The target is a clan AA aspartic protease from a Chloroflexota bacterium.

Target sequence: MLTGRINNLQARVTVEILDSNGQSNPIEVLLDTGFDGQLSLPVFVVRQFNLGRGILRFGELADGTQVQFMSYRATVLWDGQRRQVEVIESGNDPLLGMELLLGSRVTLEVRDGGPVTITPLP

Starting nanobody binder, numbered sequentially along the chain: EVQLQASGGGLVQAGGSLRLSCAASRSIYAFLVTGWYRQAPGKQRELVASISLLGITNYPDSVKGRFAISRDNAENTVYLQMNSLKPEDTAVYYCNTASFRGRQFWGQGTQVTVSS

Folding the sequences together gives this model.
């Protein structure tokens, strides 16, 4: 079970991310149902955790033009289990995306300080 | 749903400058890969700048050295700086972005008119 709180109308949960030394680092991430990847981290976090070599990826614009970007592999603790995830670097807010939430029940009580929980679906 | 808002167009004399903005209604995935397009009356829409999440930019020869695409630190707005504008740059300018999984989103156009 992952847990968090509503603050300033944002749902944030704590995710434990392993650095290159295998040490667990708690990071608050914004739950973003509009993000269709797994995890997004700021550049400084990616470098601080030394997540290793990037993986070259291509995004495609509407006219078929391909544009390069980088993703990284990381390990998180998800429901008490190590899980490999793909990280993209982006803005200042760490984000938790729908691809990582797949197979989960997300419960929100939408009020200031309201609980957020993420539990596996049966 | 991601909504993109392109703004900053207007009327400018040849040799002038404009800065266009493309702001997303949601924070992040809308800007993994972003392109600026333009369409003049009777012409096909054409790409004039692109920027990746890594900050890699690309331009066609027609605008290279005059146009610059950038992202702000908040990663939710992409800019197109247009310098040394020519009457041939007159068009409606659109932004397009693709999500991590390839979903496409378009902004409404903003008119740029360059007078001689």
């Amino acid at each position: 079970m992952l847990t968090g709180r509503i603050n300033n109308l944002q749902a944030r949960v704590t995710v434990e991310i392993l650095d290159s030394n295998g040490q667990s680092n708690p990071i608050e991430v914004l739950l973003d149902t509009g993000f269709d990847g797994q995890l997004s981290l700021p550049v400084f976090v990616v470098r601080q955790f030394n997540l290793g070599r990037g993986i070259l990826r291509f995004g495609e614009l509407a006219d078929g033009t391909q544009v390069q970007f980088m993703s990284y592999r990381a390990t998180v603790l998800w429901d008490g289990q190590r899980r490999q995830v793909e990280v993209i670097e982006s803005g200042n807010d760490p984000l938790l995306g729908m691809e990582l939430l797949l197979g989960s029940r997300v419960t929100l009580e939408v009020r200031d300080g309201g609980p957020v929980t993420i539990t596996p679906l049966p | 749903e991601v909504q993109l808002q392109a703004s900053g167009g207007g009327l400018v004399q040849a040799g002038g400058s404009l800065r266009l903005s493309c702001a997303a209604s949601r924070s992040i995935y809308a800007f993994l890969v972003t392109g600026w397009y333009r369409q003049a009356p009777g012409k096909q829409r054409e790409l004039v700048a692109s920027i990746s999440l890594l900050g890699i930019t690309n331009y066609p020869d027609s605008v290279k050295g005059r146009f610059a695409i950038s992202r702000d630190n908040a990663e939710n707005t992409v800019y197109l700086q247009m310098n040394s504008l020519k009457p041939e740059d007159t068009a409606v300018y659109y932004c397009n972005t693709a999500s991590f999984r390839g979903r496409q989103f378009w902004g409404q156009g903003t008119q740029v008119t360059v007078s001689s």

All structures and outcomes here are computed predictions, and none has been checked by experiment.

## Mutant 1

Q: Do glutamate in place of the binder's Gly35 and leucine in place of its Ser50 leave affinity intact?

A: No, predicted affinity drops sharply. Gly35 has no stable target contact, and Ser50 only grazes the target's Leu61. The mutant cannot be placed reliably on the target, so crowding by the larger side chains is only a guess. The starting design remains the parent sequence, on which further edits are made.

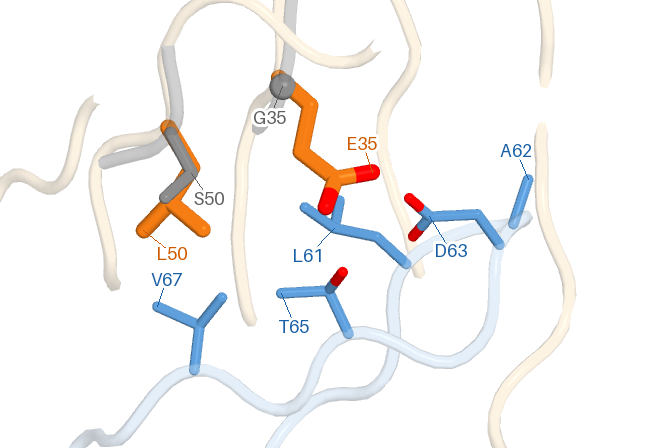
Glu35 and Leu50 overlaid on the parent's pose near target Leu61, Ala62 and Asp63, with old side chains gray, new ones orange and target residues blue. Dashes in these pictures mark polar contacts in a single prediction; the description keeps to bonds found in a majority of the models.

## Mutant 2

Q: True or false: with lysine in place of Arg101 and glutamate in place of Gln104, the binder no longer binds as well as the parent sequence.

A: True, it is predicted to bind less well. In the parent's CDR3, Arg101 hydrogen-bonds through its backbone to target Asp36 and forms a salt bridge with target Glu99, while Gln104 bonds to the target backbone at Glu60 and Ala62. The mutant's pose is uncertain. Lysine keeps the charge and glutamate loses a hydrogen-bond donor, but neither can be blamed alone. Both are dropped.

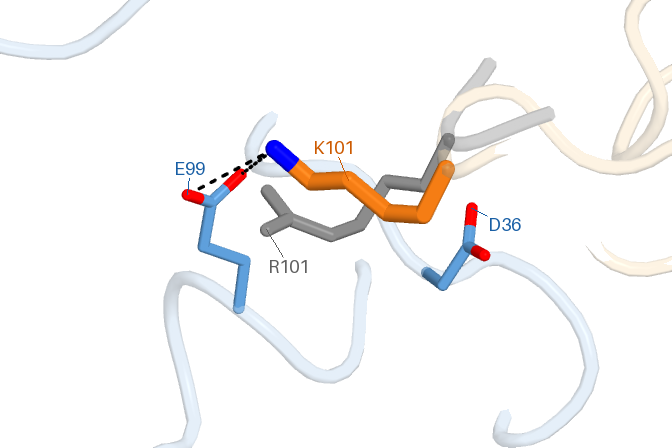
Lysine in place of Arg101, with target Asp36 and Glu99.

## Mutant 3

Q: Do tyrosine in place of Arg26 and proline in place of Arg103 weaken the binder's interaction with the target?

A: Yes, the modelled interaction weakens greatly, and the parent stays. Arg26 rests against target Gly34, and Arg103 brushes target Asp36. No dependable pose emerges for the mutant. Losing two positive charges near an acidic surface could hurt, as could proline's constraint on CDR3.

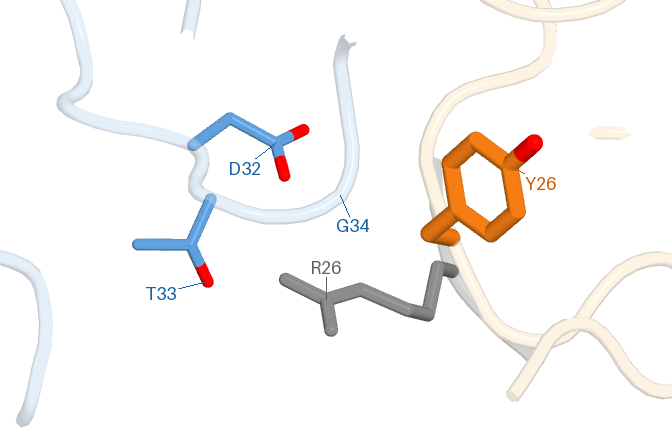
Tyrosine in place of Arg26, overlaid on the parent's pose beside target Asp32, Thr33 and Gly34.

## Mutant 4

Q: Is a binder with arginine in place of Leu54 and asparagine in place of Arg101 worth synthesizing for tighter binding?

A: No, it is predicted to bind worse and is set aside. Leu54 in CDR2 only skims target Glu89, whereas Arg101 engages target Asp36 and Glu99. Arginine might seem a good partner for Glu89, but the mutant's placement is too uncertain to show such a pairing or say which edit hurts.

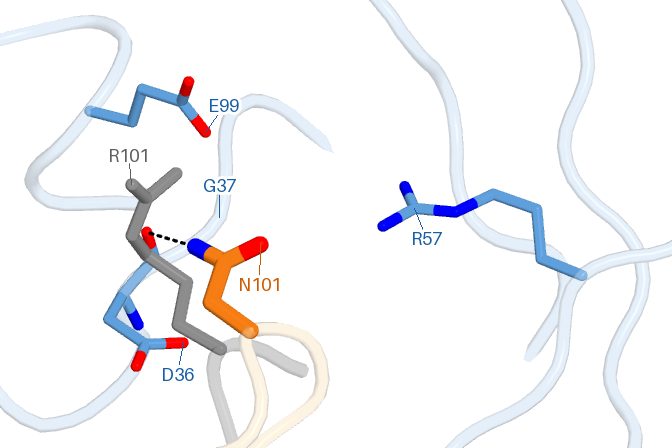
Asparagine in place of Arg101, with target Asp36, Arg57 and Glu99.

## Mutant 5

Q: How do alanines in place of the binder's Tyr29 and Leu54 change binding?

A: They leave predicted binding about as it is. Tyr29 has no persistent contact in the parent, and Ala29 lies against target Asn92, which also gains a hydrogen bond from binder Asn73. Ala54 gives up a faint touch on target Glu89. Neither large side chain seems to contribute much here, and the parent is retained.

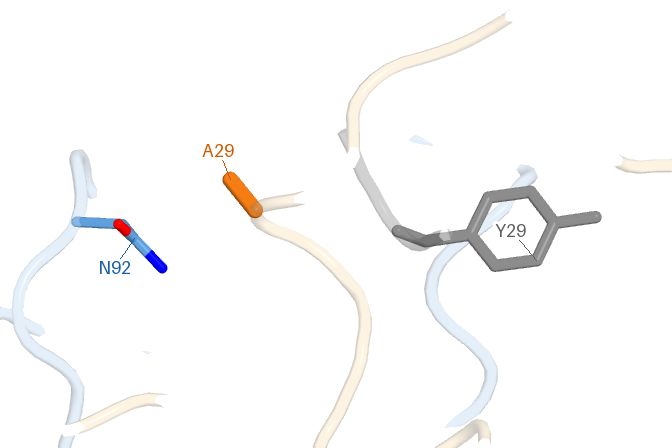
Alanine in place of Tyr29 beside target Asn92, with the parent overlaid on the new pose.

## Mutant 6

Q: What is the expected effect of proline in place of the binder's Arg101?

A: It is expected to diminish binding severely, and is not kept. Proline cannot form arginine's salt bridge with target Glu99. It also lacks a backbone NH and restricts the loop's shape, which may disrupt the backbone hydrogen bond to target Asp36. Without a trustworthy mutant pose, this remains an inference.

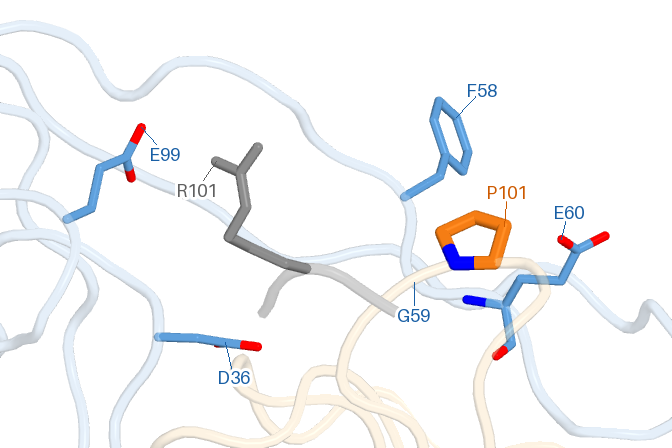
Proline in place of Arg101, overlaid on the parent's pose near target Asp36, Glu60 and Glu99.

## Mutant 7

Q: Does methionine in place of Leu53 leave the binder's affinity intact?

A: Yes, predicted affinity is about the same. Leucine contacts target Ser90, and the longer methionine also reaches target Ile88. Elsewhere, binder Tyr29 meets target Leu95 and binder Asn73 bonds to target Asn92, but binder Gln104 loses its bond to target Ala62. The extra hydrophobic contact brings no clear gain, so the parent stands.

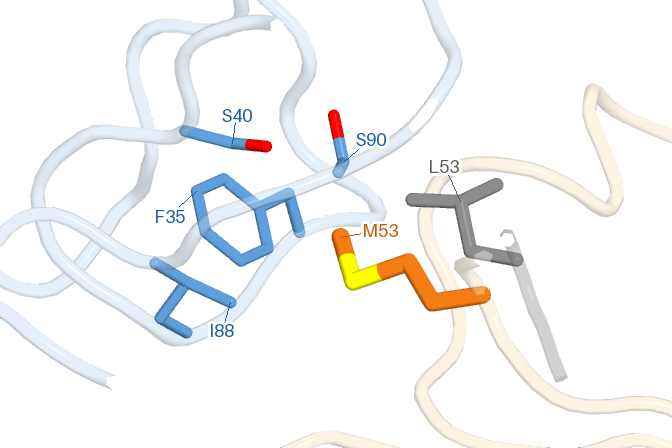
Methionine in place of Leu53 near target Phe35, Ile88 and Ser90, with the parent overlaid on the new pose.

## Mutant 8

Q: True or false: with glycine in place of Leu32 and leucine in place of Asn96, the binder falls short of the parent sequence.

A: True, it is predicted to bind far less well, and both edits are discarded. Leu32 has no lasting target contact, and Asn96 lightly touches target Leu61 and Ala62. These contacts do not explain the loss, and the mutant has no well-defined pose. Either residue might help to shape its loop.

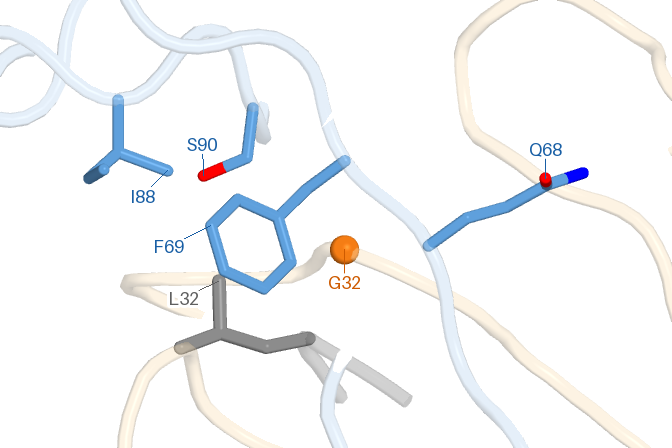
Glycine in place of Leu32, with target Phe69, Ile88 and Ser90.

## Mutant 9

Q: Do glycine in place of the binder's Ala30 and alanine in place of its Leu53 weaken the interaction?

A: No, the modelled interaction tightens. Unlike Ala30, Gly30 just reaches target Asp32, Gly34, Phe35 and Leu95. Position 53 trades contact with target Ser90 for a hydrogen bond between its backbone and that of target Gly91.

Binder Arg26 gains a bond to target Thr33, and binder Leu32 and Tyr37 settle against target Val67 and Ala62 respectively, although binder Gln104 loses its bond to Ala62. Smaller side chains may let the loops sit closer, but the edits' shares cannot be separated. Both enter the parent sequence.

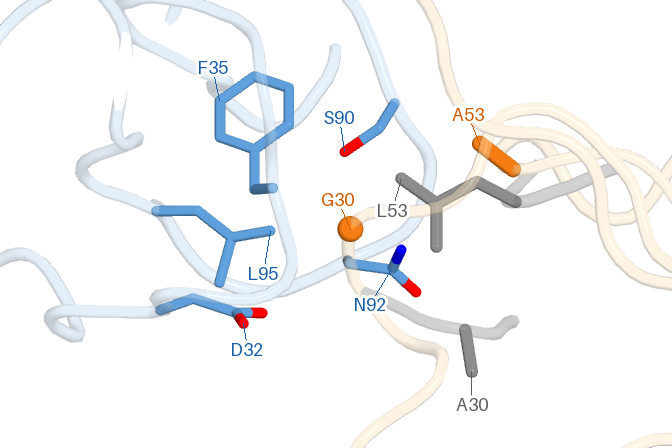
Gly30 and Ala53 near target Asp32, Phe35, Ser90 and Leu95, with the previous parent overlaid on the new pose.

## Mutant 10

Q: If the goal is tighter binding, is a binder with serines in place of Ala53 and Arg101 worth making?

A: Probably not; predicted binding looks unchanged, and the parent stays. Ser53 preserves the backbone bond with target Gly91. Ser101 loses the salt bridge with target Glu99 but still hydrogen-bonds to target Asp36. This suggests that the charge is dispensable here, and that proline's earlier cost arises mainly from the backbone.

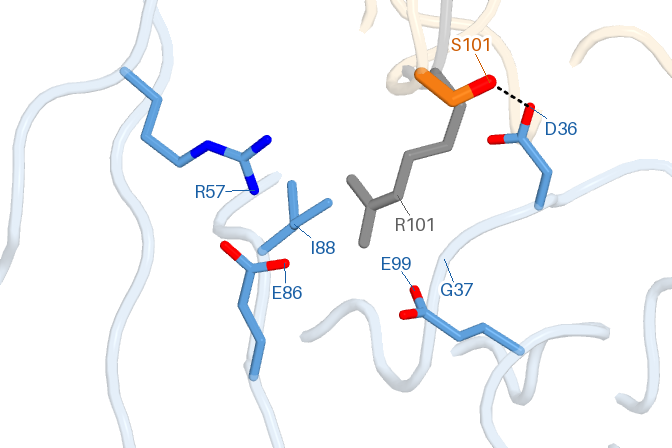
Serine in place of Arg101, with target Asp36, Arg57, Glu86 and Glu99.

## Mutant 11

Q: Briefly, how does tyrosine in place of the binder's Phe100 change binding?

A: It boosts predicted binding, and Tyr100 joins the parent sequence. Both rings nestle against the target's Phe35, Phe69 and Ile88, a hydrophobic patch suited to an aromatic side chain, and both residues make a backbone hydrogen bond to target Asp36. The added hydroxyl shows no new partner, so the contacts leave the gain unexplained.

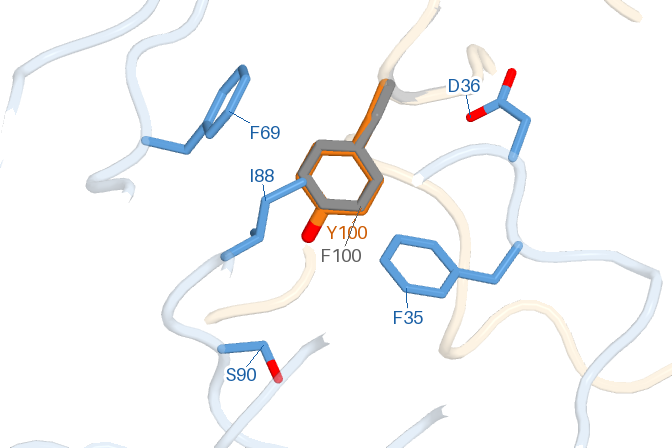
Tyrosine in place of Phe100, with target Phe35, Asp36, Phe69 and Ile88.

## Mutant 12

Q: What effect should we expect from leucine in place of the binder's Gly30 and asparagine in place of its Ala98?

A: They are expected to diminish binding greatly, and neither is kept. Gly30 sits just within reach of target Asp32, Gly34, Phe35 and Leu95, and Ala98 grazes target Glu60. Both edits add bulk where room may be scarce, although no reliable mutant pose confirms a clash at either site.

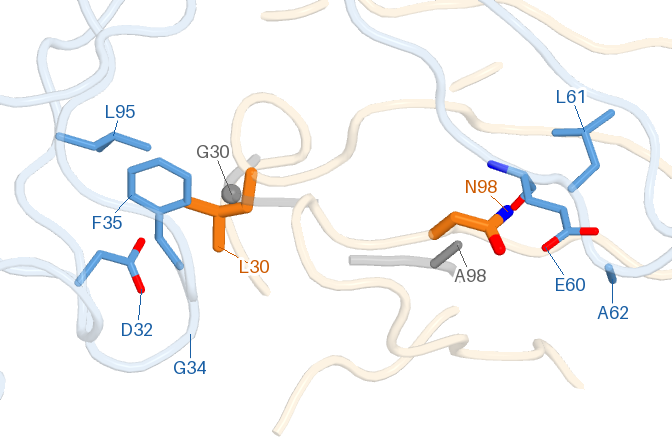
Leu30 and Asn98 in the binder, with target Asp32, Phe35, Glu60 and Leu95.

## Mutant 13

Q: Does the binder keep its affinity with glutamine in place of Asn96?

A: Yes, computed affinity is essentially unchanged. The longer amide turns a glancing touch on target Ala62 into fuller contact. Binder Tyr29 meets target Leu95, binder Arg71 bonds to target Asn92, and binder Arg103 forms a salt bridge with target Asp36. However, binder Tyr37 and Ser50 no longer rest against target Ala62 and Leu61 respectively. Gains and losses appear to cancel, and Asn96 stays.

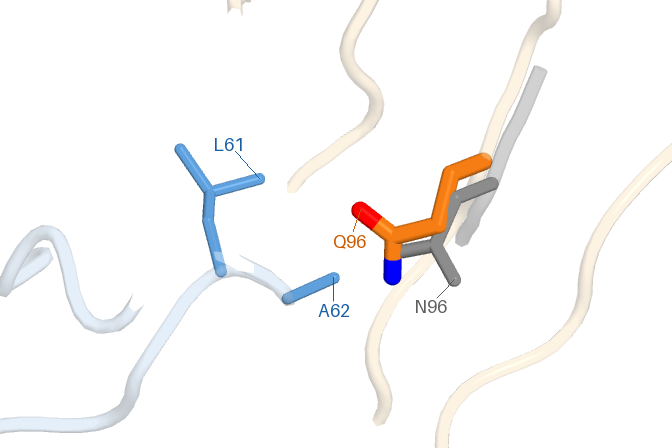
Glutamine in place of Asn96, with target Leu61 and Ala62.

## Mutant 14

Q: Do histidines in place of the binder's Ala53 and Gln104 weaken the interaction?

A: No, the predicted interaction becomes much tighter. His53 bonds backbone to backbone with target Gly91, lies against target Phe69 and Ser90, and hydrogen-bonds to the backbone of target Glu89. His104 retains glutamine's bond to the target's Glu60 backbone and its contact with Ala62, and adds target Leu61. Binder Tyr37 no longer leans on target Asp63.

A ring that can also hydrogen-bond plausibly suits both sites, where accessible backbone lies beside hydrophobic side chains. Neither edit is tested alone, and both pass into the parent sequence.

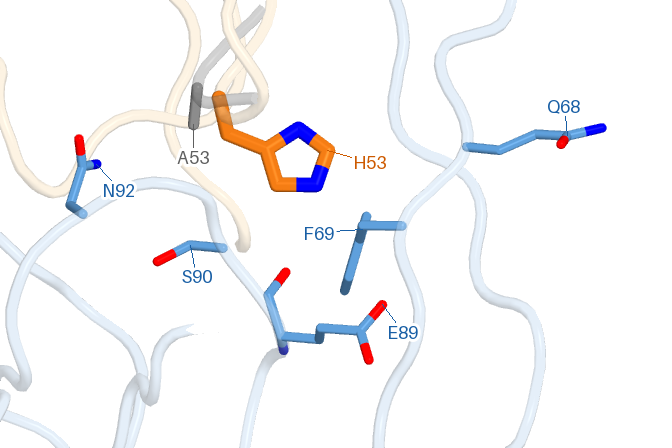
Histidine in place of Ala53, with target Phe69, Glu89 and Ser90.

## Mutant 15

Q: Is a binder with alanine in place of Tyr29 and asparagine in place of His53 worth synthesizing to gain affinity?

A: Probably not; modelled binding is about the same, so the parent is unchanged. Ala29 loses target Leu95 but keeps the contact and backbone bond with target Asn92. Asn53 loses target Phe69 but preserves the Ser90 contact and the bonds to the target's Glu89 and Gly91. These hydrogen bonds may matter more than either ring.

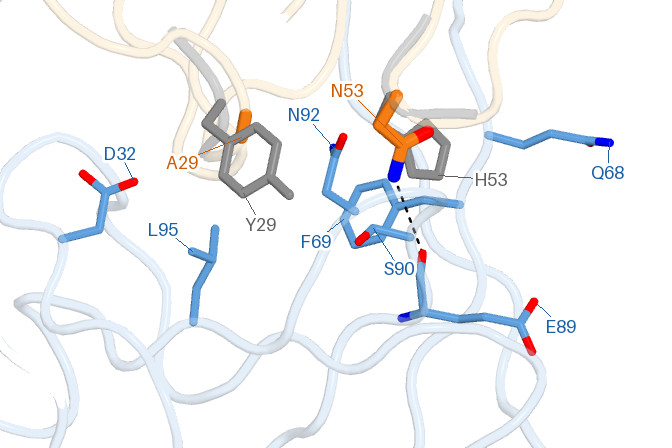
Ala29 and Asn53 in the binder, with target Phe69, Glu89, Asn92 and Leu95.

## Mutant 16

Q: In short, what do serine in place of the binder's Arg26 and tryptophan in place of its Phe31 do to binding?

A: They erode predicted binding and are dropped. Arg26 hydrogen-bonds to target Thr33, and both original residues contact target Gly34. Neither replacement holds on to the target.

Binder Ser27 and Asn73 gain bonds to target Asp32 and Asn92, binder Tyr29 shifts its packing from target Asn92 to target Leu30, and binder Leu47 loses target Leu61. The new contacts apparently cannot make up for those lost.

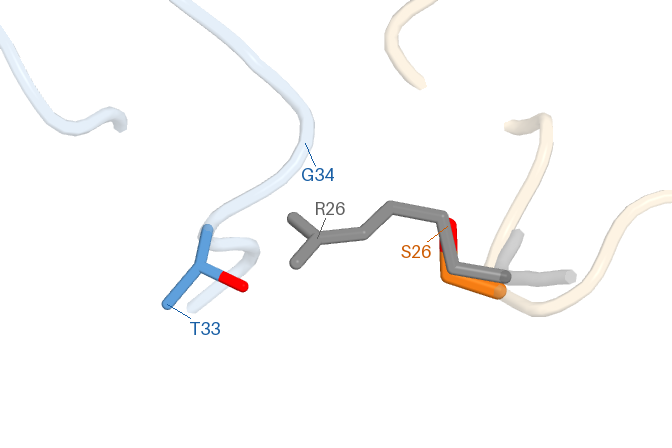
Serine in place of Arg26, with target Thr33 and Gly34.

## Mutant 17

Q: What is the expected effect of lysine in place of the binder's Ser50 and leucine in place of its Tyr100?

A: Binding is expected to fall steeply, and the parent is kept. Ser50 sits against target Leu61, where a long, charged lysine may fit poorly. Leucine may also cover target Phe35, Phe69 and Ile88 less well than tyrosine's ring. The mutant's pose is unresolved, and either edit could be responsible.

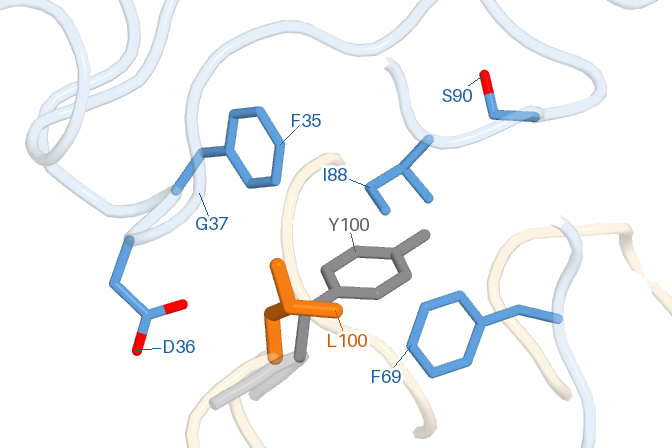
Leucine in place of Tyr100, with target Phe35, Phe69 and Ile88.

## What this target wants from a binder

The best design is mutant 14, which carries Gly30, His53, Tyr100 and His104. It is predicted to bind far better than the starting nanobody, and its interface is modelled with confidence.

Final sequence: EVQLQASGGGLVQAGGSLRLSCAASRSIYGFLVTGWYRQAPGKQRELVASISHLGITNYPDSVKGRFAISRDNAENTVYLQMNSLKPEDTAVYYCNTASYRGRHFWGQGTQVTVSS

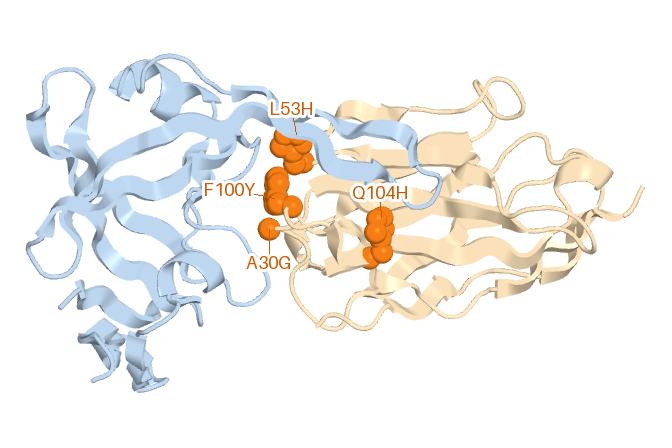
The final complex, with the target pale blue, the binder pale orange and side chains that differ from the start as orange spheres.

In CDR3, the predictions favor an aromatic residue at position 100, tyrosine over phenylalanine, against the target's Phe35, Phe69 and Ile88. Binder residues 99 to 101 hydrogen-bond to target Asp36. Arg101 also pairs with target Glu86 and Glu99, but lies near the like-charged target Arg57, and serine appears able to substitute.

At binder position 53, they favor a polar side chain, histidine or asparagine, that reaches the target's Glu89 backbone while the main chain bonds to target Gly91. Histidine at 104, favored together with His53, bonds to the target's Glu60 backbone and joins binder Val33, Tyr37, Leu47, Ser50 and Trp106 around target Leu61 and Ala62. In CDR1, they favor a small residue at 30, with Arg26 and Phe31 kept against the target's Thr33–Gly34 loop and Leu32 against its Val67 and Phe69.

The clearest thing to avoid is proline at binder position 101. Paired edits also argue, less specifically, against bulky residues at 30, 35, 50 and 98, glycine at 32, leucine at 96, proline at 103 and glutamate at 104. Overall, the predictions favor close-fitting loops that cover the target's hydrophobic patches and hydrogen-bond to the backbone beside them.